The target is the 4-phosphopantetheinyl transferase of Tetrasphaera.

Target sequence: MRIVVLGATPQGSGVALVRDALASPVARVTRLCPRCGSSRHGPVIATGVTPRHWVSVSHSPQATVVVLDTAGPVGVDIEPLDRADAAVLGQWTATEAALKATGRGLADDPDSVRLLEGDWAGDCLLEVPGPATPYRVRVTRVDVAGHAARVAQLIPALGAGRHTPRSG

Starting binder sequence: MSLEAIIAYQQLSLEKGRVKKEFGIEFMQFFNLKAFDFLKDKISDEEKEKLLEYNKNKDFEEFLKLLKELYKRIYGSGDYEKYLKRYR

Modelled complex:
Amino acid sequence: MRIVVLGATPQGSGVALVRDALASPVARVTRLCPRCGSSRHGPVIATGVTPRHWVSVSHSPQATVVVLDTAGPVGVDIEPLDRADAAVLGQWTATEAALKATGRGLADDPDSVRLLEGDWAGDCLLEVPGPATPYRVRVTRVDVAGHAARVAQLIPALGAGRHTPRSG
Amino acid sequence: MSLEAIIAYQQLSLEKGRVKKEFGIEFMQFFNLKAFDFLKDKISDEEKEKLLEYNKNKDFEEFLKLLKELYKRIYGSGDYEKYLKRYR
């Protein structure tokens, strides 16, 4: 897993930031809305690289975090510390990072995310509902000045190694 | 999280009364700020002030009512009904 922490970036810069971090002339980096198929909005995705890279980007007015991994799907979320109490930000950033790691079509209800191990404010193991079996997601803290910041990594299912693929 | 999902979540939270006392109220206020962020560059200063005042005063019904009105004006008919169906 690679974690790139930046200051403020221009609105909509996620595609360019991921492309720069991949540094691959064959990488195809675009947005893909899972609802309508548009490339004008939605999560950033990367295709055409070997090994395959999973990516996630989160922005605030003061910081941007880009996460890349070759082991499996990832999610990242950051929130400025002045937006709410630490307990709210801890639970939300963990939940949102985990939902992003499982893909947009799988976790519609943030209340459905369950804490299995650890605590909401620290490193934790979360359960997210899946179509057949629940997803397990490892969430870790990231040091980003002035922010609650979390990265999530989807744990492969034992014996099957499957997760819902995204068309790109 | 999409704006449609926030609208559905807030409506369901009010309907079920499942908001925990202090923590649940704080969570709903945080979600309202996220909804505000979706709208703030597309609405008037008066509308911004109303949303922020409703949220500060924990007037969740009034916040949601105005949020739905603004959503319909900016985006037309919305897809948050599918989220309500899933959450129920």
């Amino acid at each position: 897993m690679r974690i790139v922490v930046l200051g403020a970036t221009p609105q909509g810069s996620g595609v360019a930031l991921v492309r720069d971090a991949l540094a691959s002339p064959v990488a195809r980096v675009t947005r893909l809305c899972p609802r309508c198929g548009s490339s004008r909005h939605g999560p950033v995705i990367a295709t055409g690289v070997t090994p395959r890279h999973w990516v996630s980007v989160s922005h605030s007015p003061q910081a941007t975090v880009v996460v890349l991994d070759t082991a499996g799907p990832v999610g990242v979320d950051i929130e400025p510390l002045d937006r709410a109490d630490a307990a709210v930000l801890g639970q939300w950033t963990a939940t949102e990072a985990a939902l992003k790691a499982t893909g947009r079509g799988l976790a519609d209800d943030p209340d459905s995310v369950r804490l299995l191990e650890g605590d909401w404010a620290g490193d934790c193991l979360l359960e997210v509902p899946g179509p057949a079996t629940p997803y397990r997601v490892r969430v870790t803290r990231v040091d980003v000045a002035g922010h609650a910041a979390r990265v999530a990594q989807l744990i492969p299912a034992l014996g099957a190694g499957r997760h819902t693929p995204r068309s790109g | 999280m999409s704006l449609e999902a926030i609208i559905a979540y807030q409506q369901l939270s009010l309907e079920k009364g499942r908001v925990k006392k202090e923590f649940g109220i704080e969570f709903m206020q945080f979600f309202n700020l996220k909804a505000f962020d979706f709208l703030k560059d597309k609405i008037s200063d008066e509308e911004k002030e109303k949303l922020l005042e409703y949220n500060k005063n924990k007037d969740f019904e009034e916040f949601l009512k105005l949020l739905k009105e603004l959503y319909k004006r900016i985006y037309g008919s919305g897809d948050y009904e599918k989220y309500l169906k899933r959450y129920r």

Every verdict on binding comes from a predicted score, and the structures too are computed rather than measured.

The first design makes the swap Asp37→Gly in the binder, and predicted binding is far weaker. Asp37, on helix 2, forms a salt bridge with target Arg83, whereas the glycine variant cannot be placed reliably on the target. Losing the charge pair is a plausible cause, and glycine may also loosen the helix. The starting binder remains the reference, the best design so far and the base for further swaps.

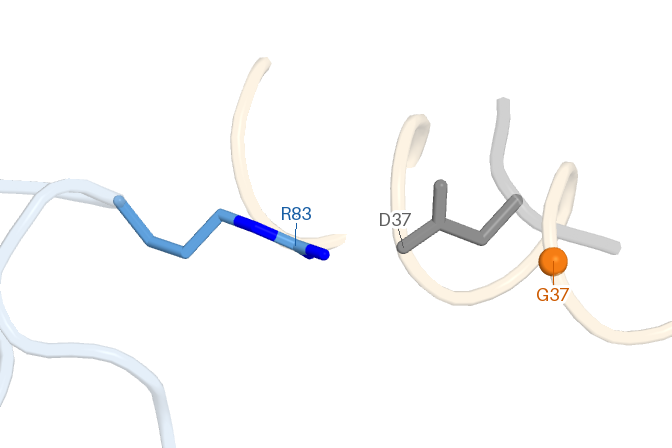
Asp37→Gly beside target Arg83, with the old side chain gray, the new one orange and the target blue. Here and below, any dashes link polar atoms that lie close in one sampled model; only those that persist from model to model count as bonds in the text.

Lys34→Gln + Asp37→Pro comes out far behind in the prediction. In the reference, binder Lys34 pairs with target Glu79 and lies against target Trp92. The swaps remove its charge and that of Asp37, and no dependable binding arrangement emerges. Proline could also distort helix 2, but these effects cannot be separated.

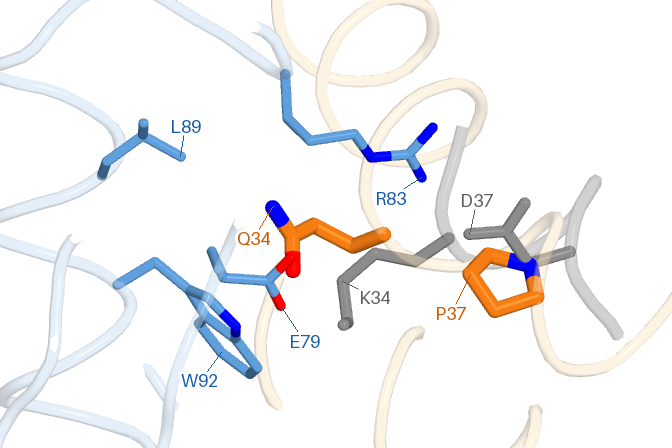
Lys34→Gln + Asp37→Pro laid onto the earlier pose, near target Glu79, Arg83 and Trp92.

With Asp37→Thr, predicted binding is greatly reduced, and the binder's placement is again uncertain. Threonine is polar but uncharged, which suggests that polarity alone cannot replace a carboxylate facing target Arg83.

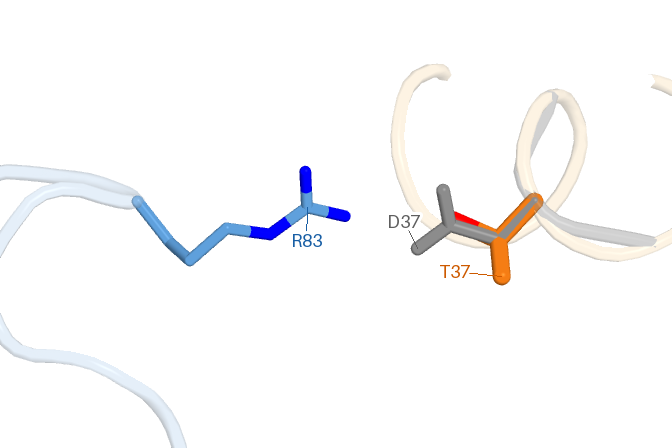
Asp37→Thr laid onto the earlier pose, beside target Arg83.

Glu26→Ala is superior by the score. Glu26, on binder helix 2, holds a negative charge close to target Asp85, while alanine only grazes target Asp85 and Val88. Since the new side chain adds so little contact, the gain probably comes from relieving repulsion. This design becomes the reference.

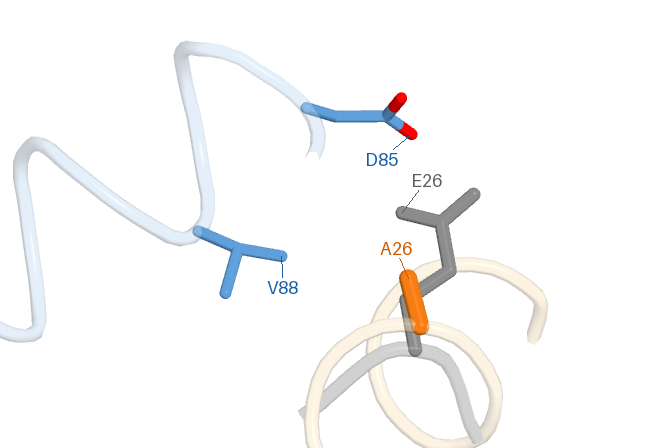
Glu26→Ala with target Asp85 and Val88.

Phe27→Met weakens predicted binding. The phenylalanine ring on helix 2 rests against target Val88 and Trp92, but methionine reaches only Val88. Elsewhere, binder Tyr9 loses its hydrogen bond and packing with target Asp111, so the cost may extend beyond the swapped site. The reference keeps Phe27.

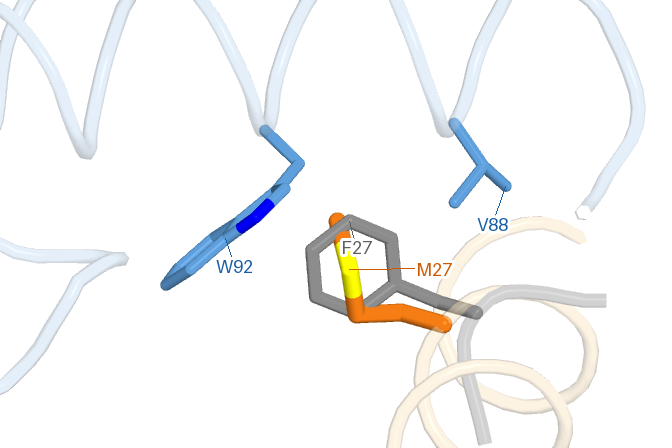
Phe27→Met with target Val88 and Trp92.

For Phe63→Tyr + Tyr87→Trp, predicted binding is stronger. Binder position 63, on helix 4, makes no consistent target contact with either side chain. On helix 5, Tyr87 lies against target Asp108 and Asp109; tryptophan keeps that packing, extends it to Pro110 and hydrogen-bonds to the target backbone at Leu106 and Asp108. Target Asp109 also gains packing from binder Leu12 and salt bridges from binder Lys16 and Arg18. The larger ring probably seats this target loop better, although the pair does not isolate its effect. Both swaps join Ala26 in the reference.

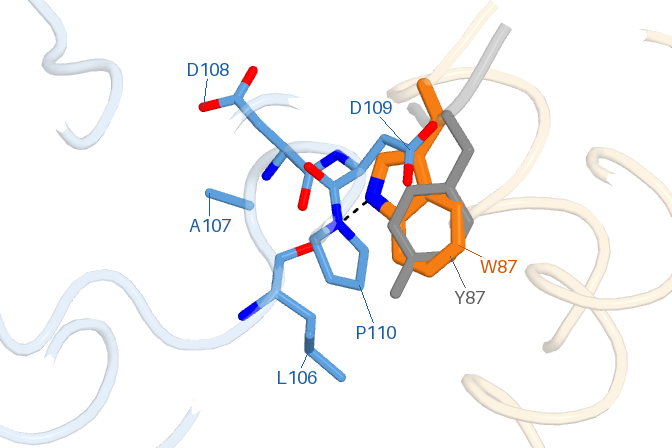
Tyr87→Trp against target residues Leu106 through Pro110.

Phe27→Leu leaves predicted binding essentially unchanged. Leucine touches target Val88 but not Trp92, and binder Met1 loses contact with target Leu106. An aromatic ring at position 27 thus seems dispensable here, and losing Trp92 may not by itself explain the earlier methionine result. The swap is not kept.

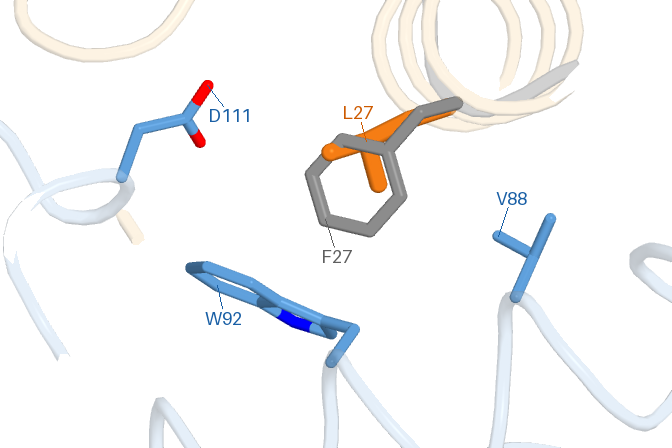
Phe27→Leu with target Val88, Trp92 and Asp111.

The design with Arg18→Thr + Phe30→Glu is far inferior by the score and has no convincing docked position. In the reference, Arg18 reaches from a binder loop to pair with target Asp109 and Asp111. Phe30, on helix 2, nestles among target Glu79, Arg83, Ala84, Val88, Leu89 and Trp92. Burying a carboxylate in this largely nonpolar site, beside Glu79, is likely to be costly, though removing the arginine may contribute.

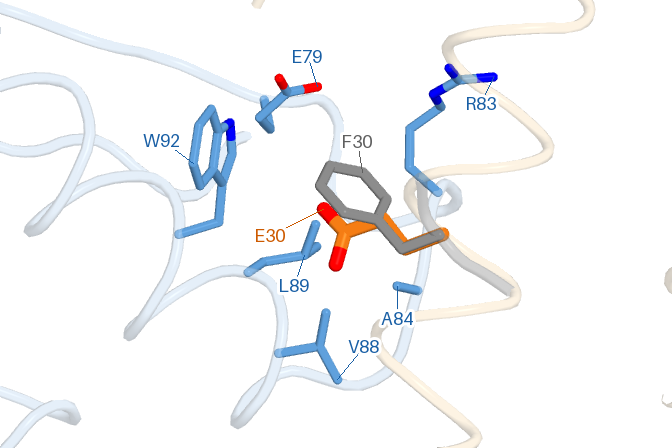
Phe30→Glu laid onto the earlier pose, among target Glu79, Val88, Leu89 and Trp92.

Met1→Gln + Trp87→Phe makes predicted binding much weaker. At the binder's N-terminus, glutamine preserves methionine's contacts with target Trp92 and Leu106. Phenylalanine still lies along the target loop but gives up the backbone hydrogen bonds and the contact with Pro110. Binder Tyr9, Leu12 and Tyr83 also lose packing, although Lys34 regains contact with target Trp92. The pattern points toward position 87, where phenylalanine lacks tryptophan's size and ring NH, without clearing Gln1.

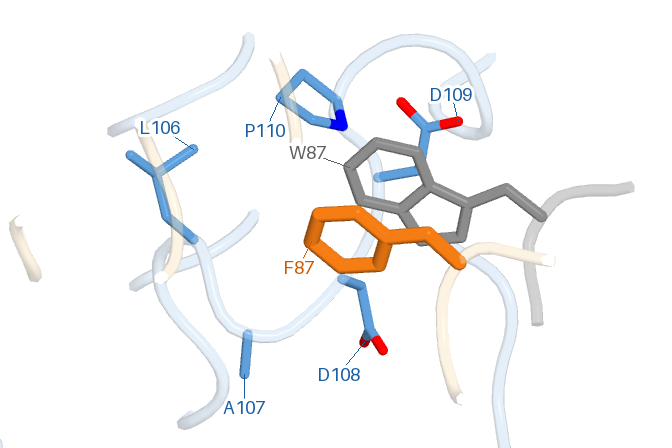
Trp87→Phe against target residues Leu106 through Pro110.

Lys34→Asn comes out about level in the prediction. The binder trades a salt bridge with target Glu79 for a hydrogen bond to target Arg83, and one polar interaction may compensate for the other. Lys34 stays in the reference.

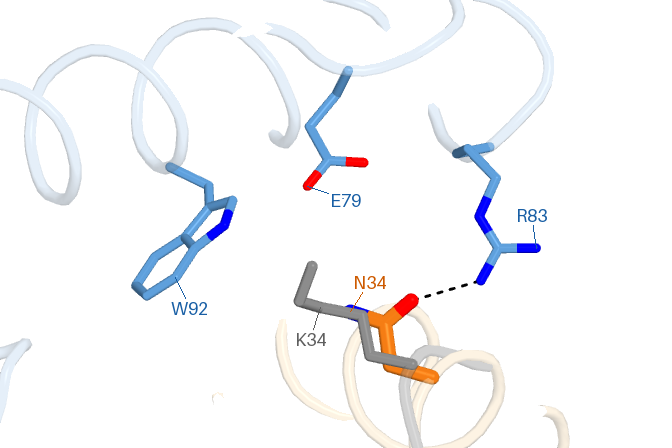
Lys34→Asn with target Glu79, Arg83 and Trp92.

After Leu12→Ile + Phe30→Leu, predicted binding is reduced. Isoleucine on helix 1 only brushes target Asp109, against which Leu12 rested. Leucine at position 30 retains target Val88, Leu89 and Trp92 but no longer reaches Glu79, Arg83 or Ala84. It probably underfills the site, and a new contact between binder Leu33 and target Arg83 does not appear to make up for the combined losses.

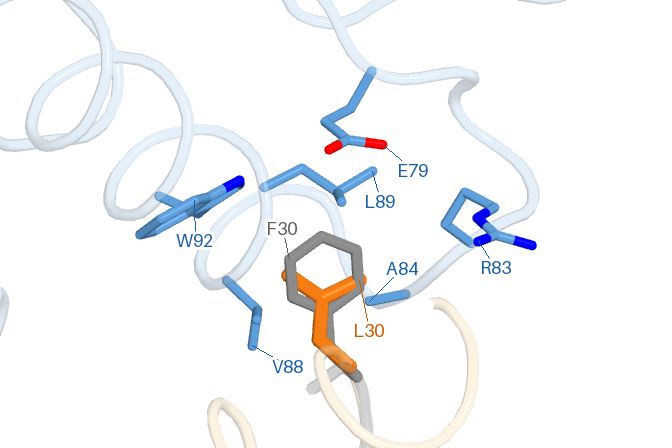
Phe30→Leu among target Glu79, Arg83, Ala84, Val88, Leu89 and Trp92.

Tyr9→His + Arg18→Asp is roughly equal to the reference by the score. Histidine on helix 1 keeps the hydrogen bond to target Asp111 but loses tyrosine's packing. Binder Asp18 gives up arginine's salt bridges and brings a like charge near Asp111. Binder Lys16 now pairs with that target residue, which may explain why the charge reversal is tolerated. Neither swap is carried forward.

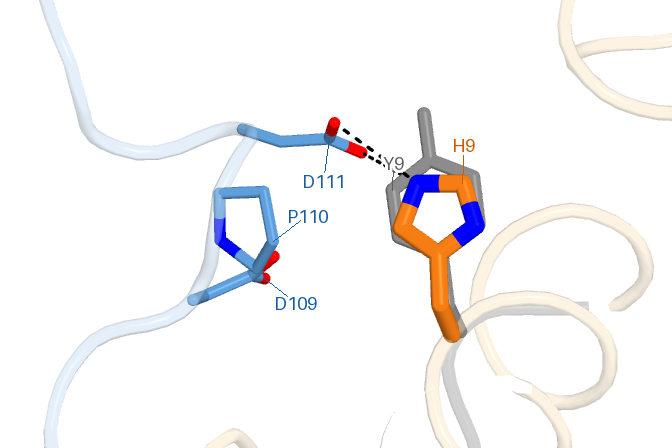
Tyr9→His with target Asp109, Pro110 and Asp111.

Leu12→Gly + Phe30→His falls far behind in the prediction, and no trustworthy complex is obtained. Glycine removes the side chain that met target Asp109 and may destabilize helix 1. Histidine offers a smaller, more polar ring to the site around target Val88, Leu89 and Trp92. Either swap, or both, could be responsible.

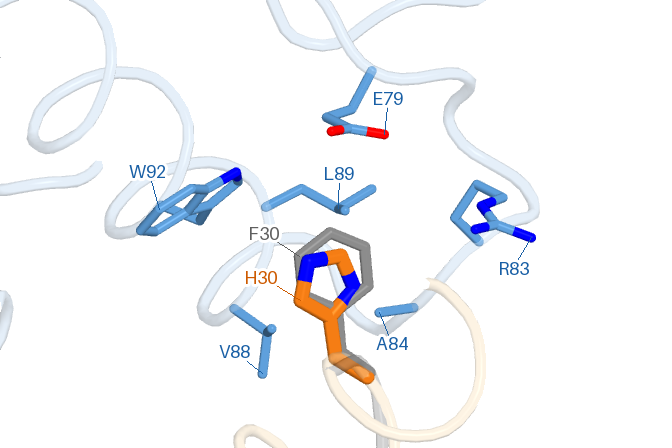
Phe30→His laid onto the earlier pose, among target Arg83, Val88, Leu89 and Trp92.

With Phe23→Trp + Asp37→Trp, predicted binding is weaker. On helix 2, Trp23 preserves phenylalanine's contacts with target Ala87, Val88 and Gln91 and adds a hydrogen bond to Gln91. Trp37, however, scarcely meets target Arg83. The missing salt bridge is the likelier cause, in line with the other swaps of Asp37, though the penalty here is smaller.

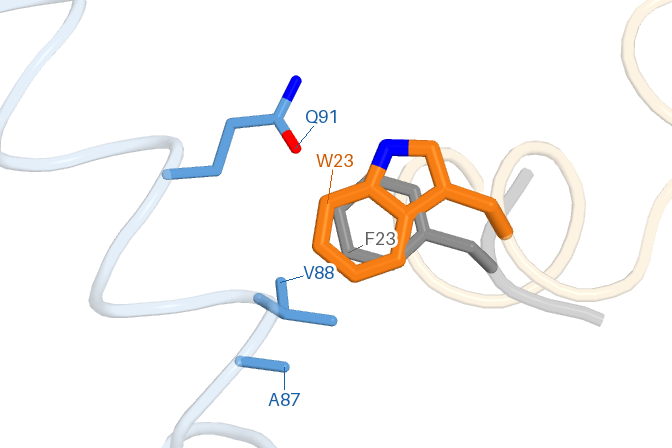
Phe23→Trp with target Ala87, Val88 and Gln91.

Lys34→Asp is inferior by the score. Aspartate forms a salt bridge with target Arg83 but sits near target Glu79, lysine's former partner. Because neutral asparagine is tolerated here, repulsion seems a better explanation than simply losing the original charge pair.

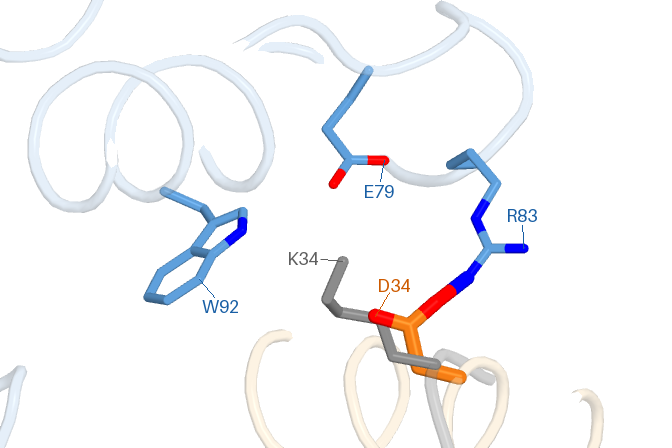
Lys34→Asp with target Glu79, Arg83 and Trp92.

Ala26→Lys + Phe27→Met improves predicted binding. Where alanine only skimmed target Val88, lysine lies against target Asp85 and forms a salt bridge with it. Methionine keeps phenylalanine's contacts with target Val88 and Trp92 and adds Gln91. Since Met27 alone was unfavorable in an earlier reference, the new charge pair plausibly drives the gain, but methionine also packs differently here and may share the credit. Both swaps enter the reference.

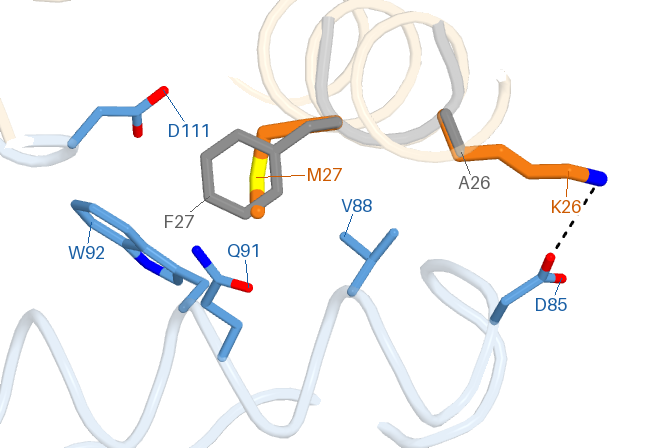
Ala26→Lys + Phe27→Met with target Asp85, Val88, Gln91 and Trp92.

Trp87→Asp sharply reduces predicted binding. Tryptophan's backbone hydrogen bonds and its packing against target Leu106, Asp108, Asp109 and Pro110 vanish, and aspartate finds no lasting contact. Binder Tyr9 and Arg18 also lose interactions with target Asp111. A short acidic side chain presumably cannot cover this loop and is repelled by its aspartates. The reference keeps Trp87.

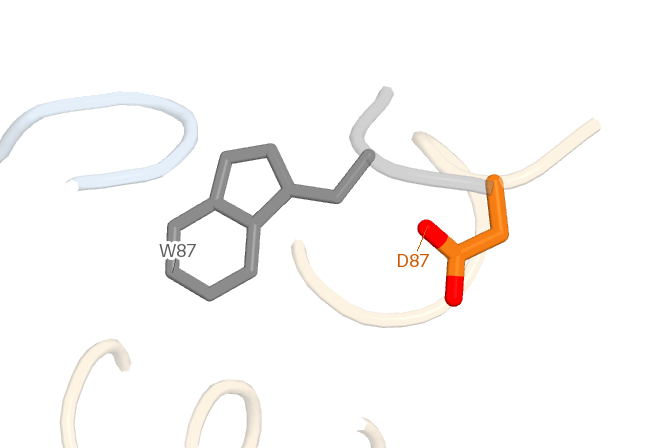
Trp87→Asp, with the old binder laid onto the new pose and no target residue near enough to draw.

The best design overall differs from the start by Glu26→Lys + Phe27→Met + Phe63→Tyr + Tyr87→Trp. Its interface is modelled with confidence, and its predicted binding is far stronger than that of the starting binder.

Final binder sequence: MSLEAIIAYQQLSLEKGRVKKEFGIKMMQFFNLKAFDFLKDKISDEEKEKLLEYNKNKDFEEYLKLLKELYKRIYGSGDYEKYLKRWR

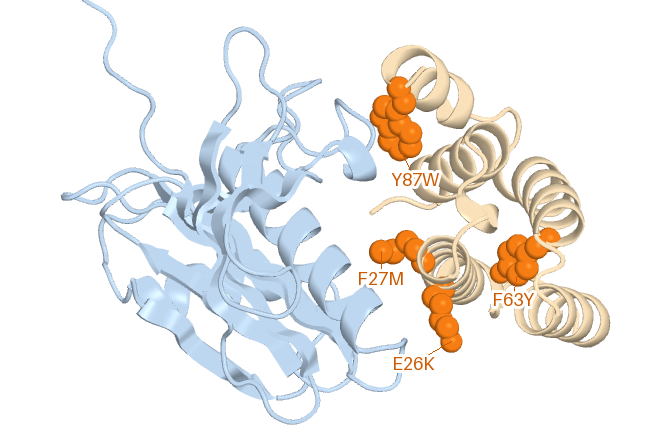
The final complex, with the target pale blue, the binder pale orange and the side chains that differ from the start as orange spheres.

The predictions favor a binder that covers two neighboring areas of this target. At the nonpolar patch around target Val88, Leu89 and Trp92, they favor a large hydrophobic ring at binder position 30, supported by Phe23, Phe31 and a hydrophobic residue at 27 whose best identity depends on its neighbors. Every design replacing Phe30 falls behind, although each carries another swap. Around this patch, complementary charges are preferred: binder Asp37 facing target Arg83, Lys26 facing target Asp85, and lysine or neutral asparagine at 34.

Along target Leu106 to Asp111, the predictions favor tryptophan at binder position 87, which combines broad packing with hydrogen bonds to the backbone. Binder Tyr9, Leu12, Lys16 and Arg18 also meet this acidic stretch, with some latitude at 9 and 18. The choices to avoid are acidic side chains at binder positions 26, 34 and 87, loss of the carboxylate at 37, and probably smaller or more polar replacements for Phe30 or Trp87.